Stepwise mutation of a minibinder against a TIGR00153 family protein

The starting design was an 87-residue helical minibinder directed at a bacterial TIGR00153 family protein. None of the binders described here was made or assayed, so every structure and every effect on binding is a prediction.

Target sequence: MDMPFFWKKQKSIEQMLAEYFERCDTCFELFEKAFRSYAESGQSESFPAAVQKTHEAESAADDMRREIELTLYGKSMLPESRGDLLGLLETFDKLPNMAETVIYTLLCQQTDIPADLVDSYVRLMEINLQSYYLLRKAVDTLLNNPRATLHATKEVDEKESESDRLERDIICRIFQRGDISPGTMMLLKELVLLIGKISDRAETVADRIGIVAIKRQI

Starting binder sequence: SKLVEAIRIIKHELERQYFMITLLFGNEMDKEFFEFFREMVLELVGKGLIVKDLSDEDKEKIKKLFDESKNSKDFVKKASKLLDENQ

Here is the predicted structure of the unmutated complex.
Amino acid sequence: MDMPFFWKKQKSIEQMLAEYFERCDTCFELFEKAFRSYAESGQSESFPAAVQKTHEAESAADDMRREIELTLYGKSMLPESRGDLLGLLETFDKLPNMAETVIYTLLCQQTDIPADLVDSYVRLMEINLQSYYLLRKAVDTLLNNPRATLHATKEVDEKESESDRLERDIICRIFQRGDISPGTMMLLKELVLLIGKISDRAETVADRIGIVAIKRQI
Amino acid sequence: SKLVEAIRIIKHELERQYFMITLLFGNEMDKEFFEFFREMVLELVGKGLIVKDLSDEDKEKIKKLFDESKNSKDFVKKASKLLDENQ
């Protein structure tokens, strides 16, 4: 049986998507290792290299996304159908960059996290990382069992709410202190917000996944 | 039964592939996709690659289910009814 062009194209794009998401996962794994290292040891001699490896993983994921987009743009298809996939990829692709931005900010600003807040920052990172992996589960559900997708997206919403509550708690604790400068307070607040963007974005992507699942189901 | 198992697998795979085809190509490939999917699945059924040791009678029932179906949506509807009746 000869394989038709549309089938070969579909399989090529499925392989490219799997590679893309694997590269995104690698970026988040490296992000986690770098963040934990900073939380334990601060600006160690190895931290710049950890940040560089995370950047390279982010760049590799972005390269794969561009290749997918070029492949999608180069065909005669209805703009609406390709717009759904392109829009999903575009909004998802912000996530590796947001993870990298967190540790790049630590590298450049050398933010000194007070010892009594370190566990709270690690917990905030963990919640946002869990949100990413729940989103990845929702993406896998969309591609492999679309009718289950809306159930899978609910967990992402719950994690975003959990992140917001901890963010507010950390920020209040920062501004209740009497022992740090206003400049340090602002850097600490910025770090909270940068980490929290991960779950905010994950929720945005999950909402779009839900819409695509309903719109494109058989 | 092996027939029920085969139809469950085929229905799930049709649903998954239809989602991807419509995401990439919209509805313009619906007829071509269903015709290709039918041919691909019937080849695999004949080779015993969907469910091992499927009888010739059951293979013919699967072929008839495709032949009676106008398109992918119709196949899913008919397959679902058959699966519900054979809980």
């Amino acid at each position: 049986m000869d394989m038709p062009f549309f089938w070969k194209k579909q399989k090529s794009i499925e392989q490219m998507l799997a590679e893309y998401f694997e590269r995104c996962d690698t970026c988040f794994e490296l992000f986690e290792k770098a963040f934990r290292s900073y939380a334990e040891s601060g600006q160690s001699e190895s931290f710049p290299a950890a940040v560089q490896k995370t950047h390279e993983a982010e760049s590799a994921a972005d390269d794969m996304r561009r290749e997918i987009e070029l492949t999608l743009y180069g065909k005669s298809m209805l703009p609406e159908s390709r717009g759904d996939l392109l829009g999903l990829l575009e909004t998802f692709d912000k996530l590796p960059n947001m993870a990298e931005t967190v540790i790049y900010t630590l590298l450049c600003q050398q933010t000194d996290i007070p010892a009594d807040l370190v566990d709270s920052y690690v917990r905030l990172m963990e919640i946002n990382l869990q949100s990413y992996y729940l989103l990845r589960k929702a993406v896998d559900t969309l591609l492999n069992n679309p009718r289950a997708t809306l159930h899978a997206t609910k967990e992402v919403d719950e994690k975003e709410s959990e992140s917001d509550r901890l963010e507010r708690d950390i920020i209040c604790r920062i501004f209740q202190r009497g022992d740090i400068s206003p400049g340090t307070m602002m850097l600490l607040k910025e770090l909270v917000l940068l980490i929290g963007k991960i779950s905010d974005r994950a929720e945005t992507v999950a909402d779009r996944i839900g819409i695509v699942a309903i719109k494109r189901q058989i | 039964s092996k027939l029920v198992e085969a139809i469950r697998i085929i229905k799930h795979e049709l649903e998954r592939q239809y989602f991807m085809i419509t995401l990439l190509f919209g509805n313009e490939m619906d007829k071509e996709f269903f015709e290709f999917f039918r041919e691909m699945v019937l080849e695999l059924v004949g080779k015993g690659l969907i469910v091992k040791d499927l009888s010739d009678e059951d293979k013919e029932k699967i072929k008839k289910l495709f032949d009676e179906s106008k398109n992918s949506k119709d196949f899913v509807k008919k397959a679902s009814k058959l699966l519900d009746e054979n809980q």

In the starting model, the binder's first helix lay across the target, reaching from Gln10 and Ile13 to Leu85, the stretch from Leu142 to Arg147, and the C-terminal end. Its second helix faced the target's N-terminal segment around Phe6 and Trp7, and its fourth helix met the target's last residue, Ile218. Each mutant carried one mutation in the binder and was compared with the template, meaning the best design up to that point. The starting design was the initial template.

1. The mutation p.Phe33Asn replaced a ring in the binder's second helix that rested against target Phe6. It was predicted to make the binder looser than the template, and was not kept. Asn33 formed a hydrogen bond with target Trp7 but did not take over the Phe6 contact, which binder Met29 also lost. A small amide was probably a poor substitute for a nonpolar ring on this aromatic patch.

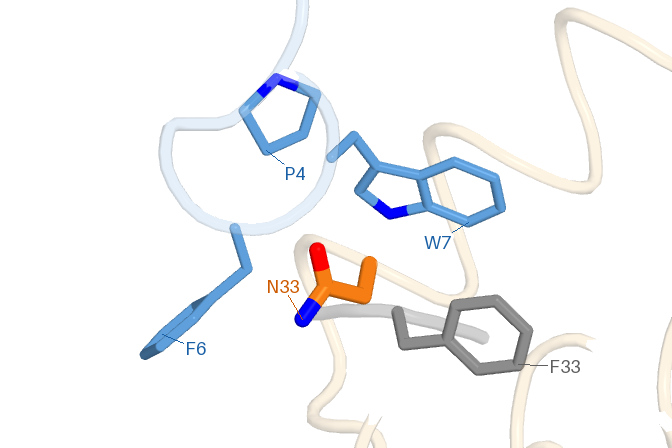
Close-up of p.Phe33Asn, with the old side chain in gray, the new one in orange, and target Pro4, Phe6 and Trp7 in blue. Each close-up shows one of several predicted models, with close polar atoms joined by dashes; the text follows the consensus of the predictions, so the two can differ.

2. In the first helix, p.Leu24Phe enlarged a side chain that lay against target Gln10 and Ile13. Following this mutation, the binder was expected to bind much more weakly, so Leu24 stayed. The ring kept both partners and also reached target Glu14, Leu17 and Leu85. Farther along the helix, however, binder His12 and Arg16 lost packing against target Asn145 and Asn144, respectively. The extra bulk may have nudged the helix out of its seat.

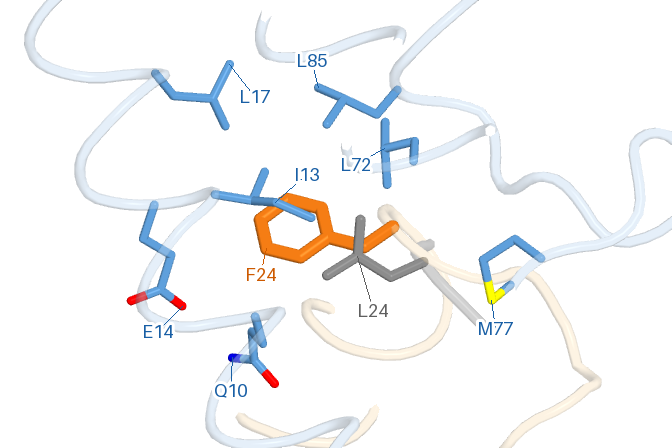
Close-up of p.Leu24Phe with target Gln10, Ile13, Glu14, Leu17 and Leu85.

3. The mutation p.Phe19Lys altered a first-helix residue nestled among target Leu142, Pro146, Val212 and Arg216. With lysine there, predicted binding fell sharply relative to the template, which was retained. The mutant could not be placed reliably on the target, so its contacts were unknown. A likely explanation was that a positive charge suited neither the largely hydrophobic pocket nor the neighboring arginine.

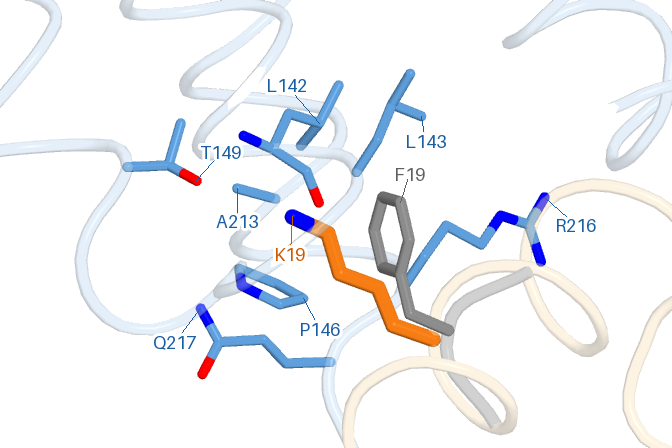
Close-up of p.Phe19Lys, laid onto the template's pose, with target Leu142, Leu143, Pro146, Ala213 and Arg216.

4. In the second helix, p.Glu28Asp shortened an acidic side chain that only grazed target Leu78. The mutation was predicted to leave the binder neither tighter nor looser, and the template did not change. Asp28 had no consistent partner on the target. The glutamate had apparently contributed little from the rim of the interface.

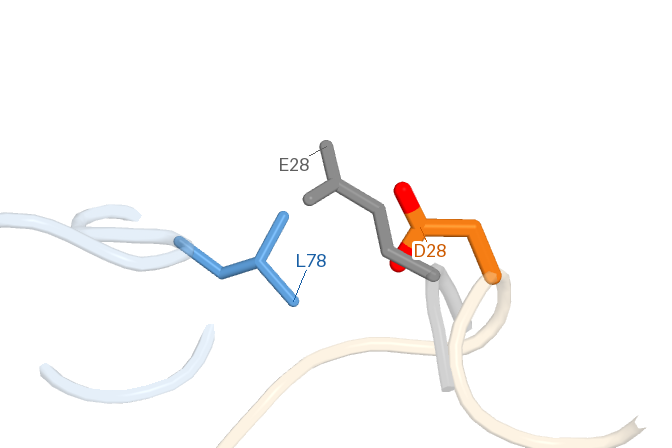
Close-up of p.Glu28Asp with target Leu78.

5. The mutation p.Phe36Arg replaced a second-helix ring surrounded by target Met1, Met3, Pro4, Phe6 and Trp7. After this change, modelled binding was weaker, and the mutant was set aside. Arg36 still lay against Pro4, Phe6 and Trp7 and added a hydrogen bond to the backbone of target Asp2, but it gave up the methionines. The new bond probably could not repay the lost hydrophobic contact and the cost of putting a charge in nonpolar surroundings.

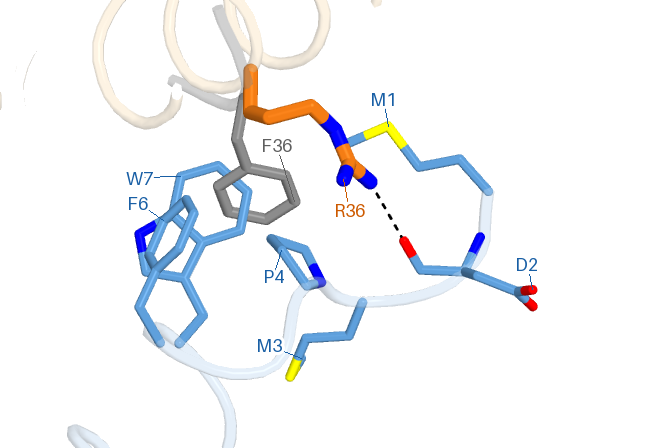
Close-up of p.Phe36Arg with target Met1, Asp2, Met3, Pro4, Phe6 and Trp7.

6. With p.Tyr18Ile, a branched aliphatic side chain replaced a first-helix tyrosine that leaned on target Ile218. Binding was expected to decrease relative to the template, so Tyr18 remained. Ile18 made no lasting contact with the target, and binder Glu15 also lost its packing against Ile218, although binder Phe19 now touched that residue. Isoleucine was hydrophobic but seemingly lacked the reach of the ring.

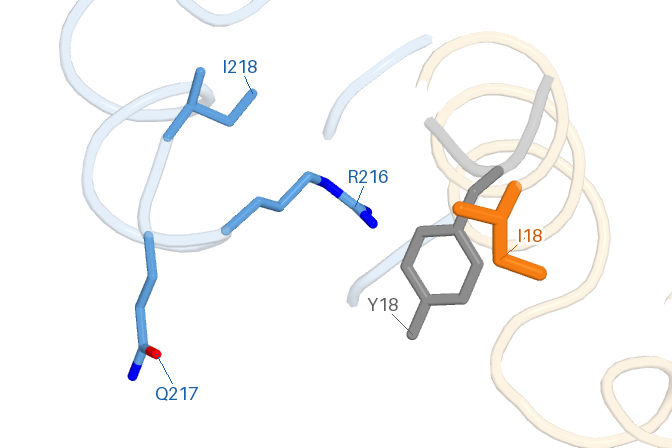
Close-up of p.Tyr18Ile with target Arg216, Gln217 and Ile218.

7. The mutation p.Gly26Ser added a side chain in the loop after the binder's first helix, where the glycine backbone was hydrogen-bonded to target Ser81. It was predicted to give a far looser binder and was dropped. No trustworthy arrangement of the complex emerged, so contacts could not explain the result. Glycine can adopt backbone angles that strain other residues, and this turn may have needed that freedom, or simply had no room for a side chain.

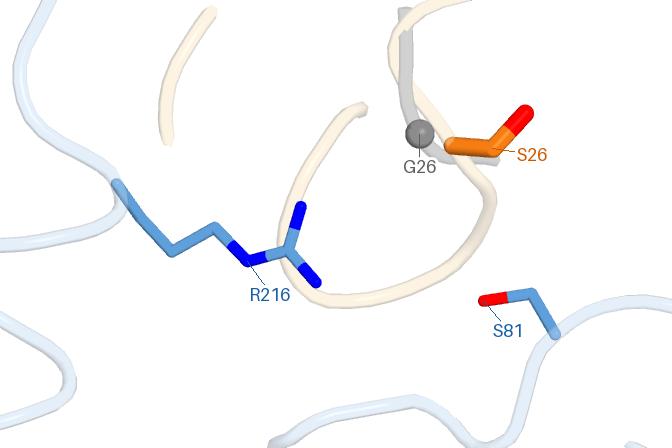
Close-up of p.Gly26Ser with target Ser81 and Arg216.

8. Early in the second helix, p.Met29Tyr replaced a flexible side chain that touched target Phe6. Following this mutation, the binder was predicted to bind more strongly, and the mutant became the template. Tyr29 met the same Phe6, while binder Phe36 lost its contact with that ring. The contacts alone did not explain the gain, but a broad, rigid ring may have fitted against Phe6 better than a mobile methionine.

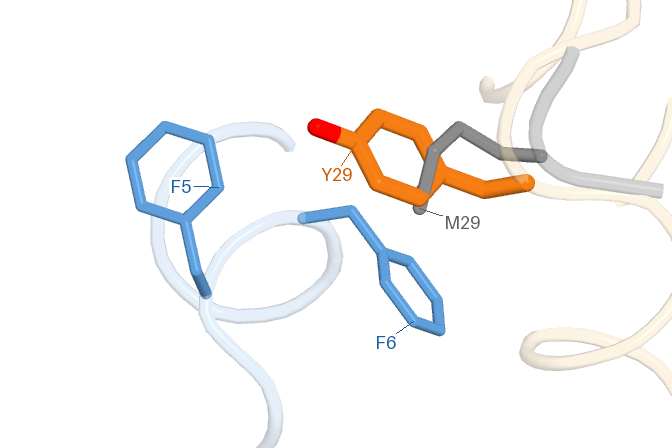
Close-up of p.Met29Tyr with target Phe5 and Phe6.

9. The mutation p.Leu24Phe was next made in the Tyr29 template, replacing the leucine that sat against target Gln10 and Ile13. Computed binding dropped steeply, and the template stood. The ring again added target Leu17 and Leu85, and neighboring binder Leu23 formed backbone hydrogen bonds with target Asp84 and Leu85. Meanwhile, binder His12 lost both its hydrogen bond to the target Asn144 backbone and its contact with Asn145. In both backgrounds, local gains came with losses farther along the helix, suggesting that phenylalanine was too large here.

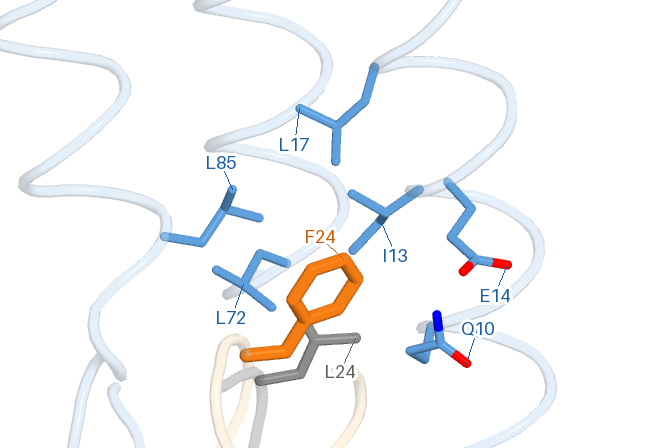
Close-up of p.Leu24Phe in the Tyr29 template, with target Gln10, Ile13, Glu14, Leu17 and Leu85.

10. Near the end of the first helix, p.Leu23Thr changed a residue that rested on target Leu85. The predicted result was a looser binder, so Leu23 was kept. Thr23 only brushed target Ser81, Arg82, Leu85 and Arg216. Being shorter and more polar, threonine probably left the hydrophobic surface of Leu85 poorly covered, and it is also less favorable in a helix.

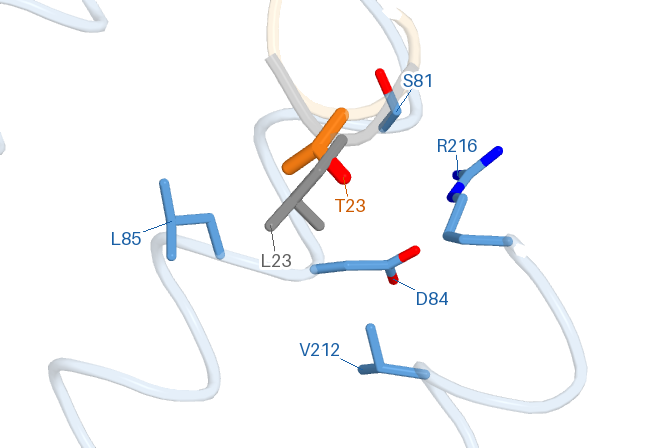
Close-up of p.Leu23Thr with target Ser81, Asp84, Leu85, Val212 and Arg216.

11. The mutation p.Tyr29Ala cut the second-helix side chain facing target Phe6 down to a methyl group. After this change, the binder was expected to bind far more weakly, and Tyr29 stayed in the template. The mutant's position on the target was too uncertain to yield contacts. Taken together, alanine, methionine and tyrosine suggested that this position needed enough bulk to cover Phe6, with the ring serving best.

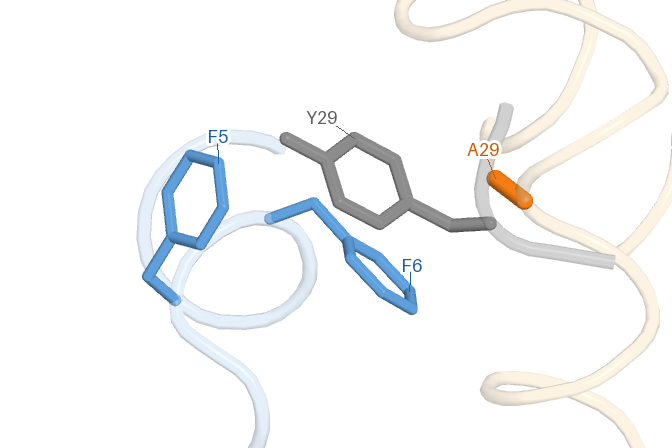
Close-up of p.Tyr29Ala with target Phe5 and Phe6.

12. With p.Phe33Tyr, a hydroxyl was added to the second-helix ring that lay against target Phe6. Predicted binding decreased relative to the template, and the mutation was discarded. Tyr33 kept Phe6 and also touched target Trp7, so no lost contact accounted for the decline. Since asparagine had also fared worse, the site may have disfavored polar groups, which are costly to remove from water.

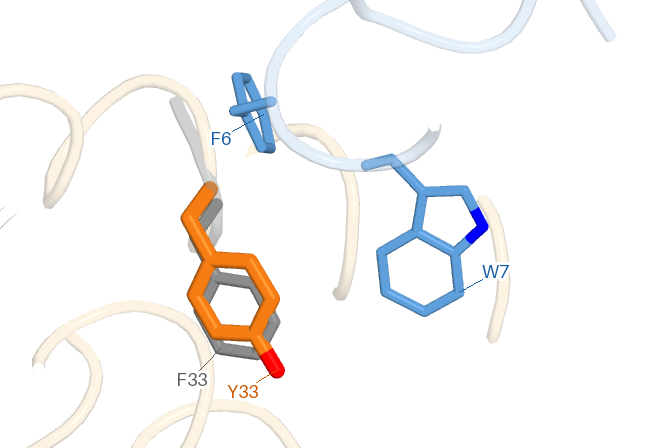
Close-up of p.Phe33Tyr with target Phe6 and Trp7.

13. The mutation p.Gln17Phe replaced a first-helix glutamine that, in the template, lay against target Trp7 and hydrogen-bonded to target Gln10 and Lys11. It was predicted to loosen binding and was not carried forward. Phe17 preserved the Trp7 contact, but its ring could form neither hydrogen bond. Glutamine probably suited this boundary between aromatic and polar surfaces because it could engage both.

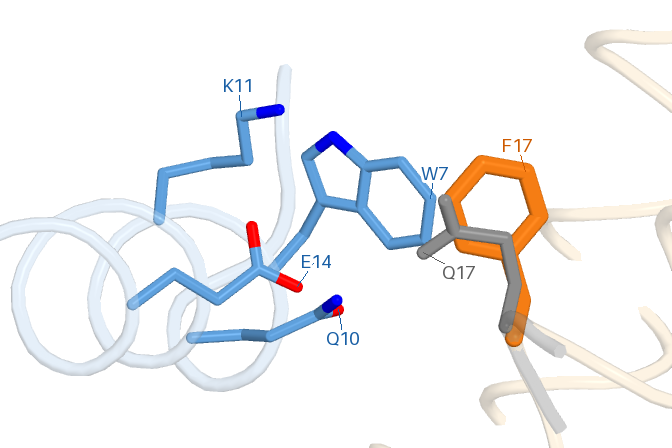
Close-up of p.Gln17Phe with target Trp7, Gln10, Lys11 and Glu14.

14. Farther along the second helix, p.Glu43Asp shortened a side chain in glancing contact with target Met1. Following this mutation, the binder was expected to bind about as strongly as before, and the template kept Glu43. Asp43 touched Met1 just as lightly. At this peripheral position, the length of the acidic side chain seemed to matter little.

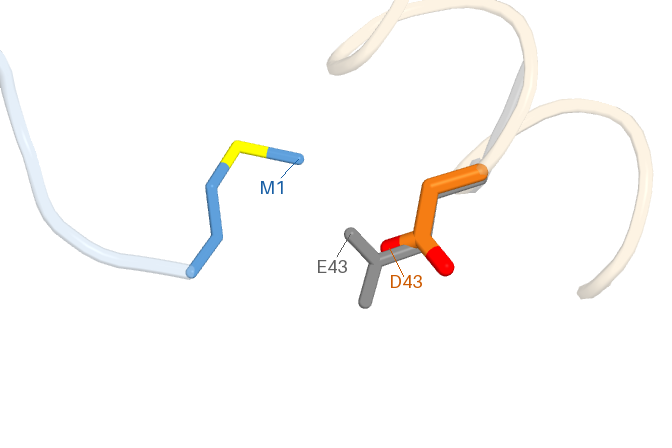
Close-up of p.Glu43Asp with target Met1.

15. In the first helix, p.Ile21Ser put a small polar residue in place of an isoleucine that pressed against target Phe6 and Gln10. Binding was expected to increase relative to the template, and the mutant took its place. Ser21 itself only skimmed Gln10, but binder Gln17 gained a backbone hydrogen bond to that target residue. Removing the branched side chain may have relieved crowding and let the helix settle against Gln10.

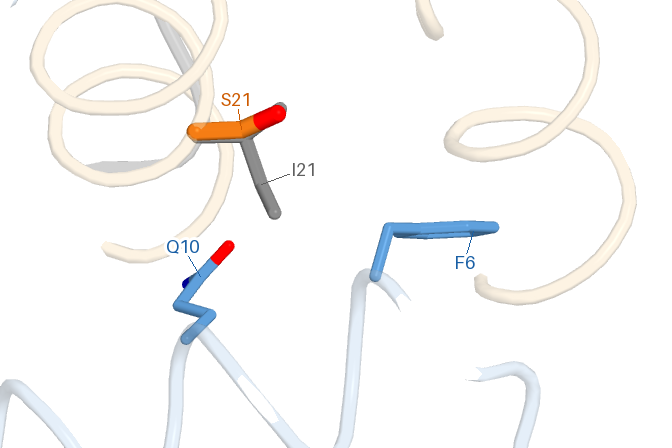
Close-up of p.Ile21Ser with target Phe6 and Gln10.

The best design overall carried p.Met29Tyr and p.Ile21Ser. It was predicted to bind far better than the starting design, and its interface was modelled with confidence.

Final binder sequence: SKLVEAIRIIKHELERQYFMSTLLFGNEYDKEFFEFFREMVLELVGKGLIVKDLSDEDKEKIKKLFDESKNSKDFVKKASKLLDENQ

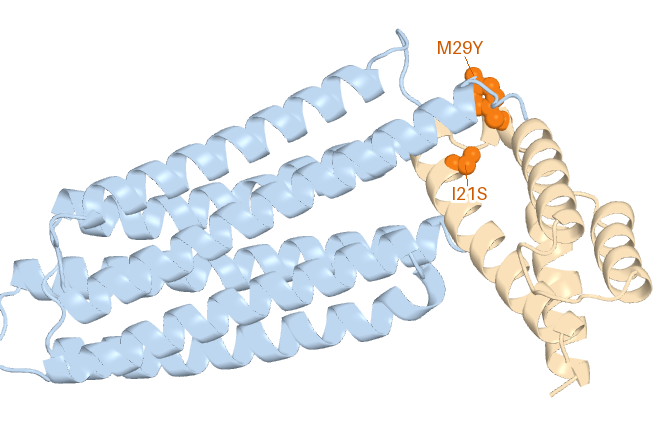
The whole final complex, with the target in pale blue, the binder in pale orange, and the side chains changed by p.Ile21Ser and p.Met29Tyr as orange spheres.

Against this target, the predictions favored a binder with rings facing the N-terminal segment. In the final model, binder Tyr29 covered target Phe5 and Phe6, binder Phe33 met Phe6 and Trp7, and binder Phe36 lay among Met1, Met3, Pro4 and Trp7. On the binder's first helix, the predictions favored Phe19 in the pocket formed by target Leu142, Pro146 and Arg216, and Tyr18 reaching target Ile218. They also favored leucines at binder positions 23 and 24, a hydrogen-bonding glutamine at 17 and a small serine at 21 near target Gln10, and glycine at 26 beside target Ser81. Binder His12 and Glu15 held polar links to target Asn144 and Arg147 in the final model, but their importance was not tested.

The changes to avoid, by these predictions, were a positive charge at binder position 19 or 36, a polar group at 33, a ring at 17 or 24, a shorter side chain at 18, 23 or 29, and even a serine at 26. Shortening the peripheral acids at 28 and 43 made little predicted difference. Fit appeared to matter more than the extent of contact, since Phe24 touched more of the target and lowered predicted binding, whereas Ser21 touched less and raised it.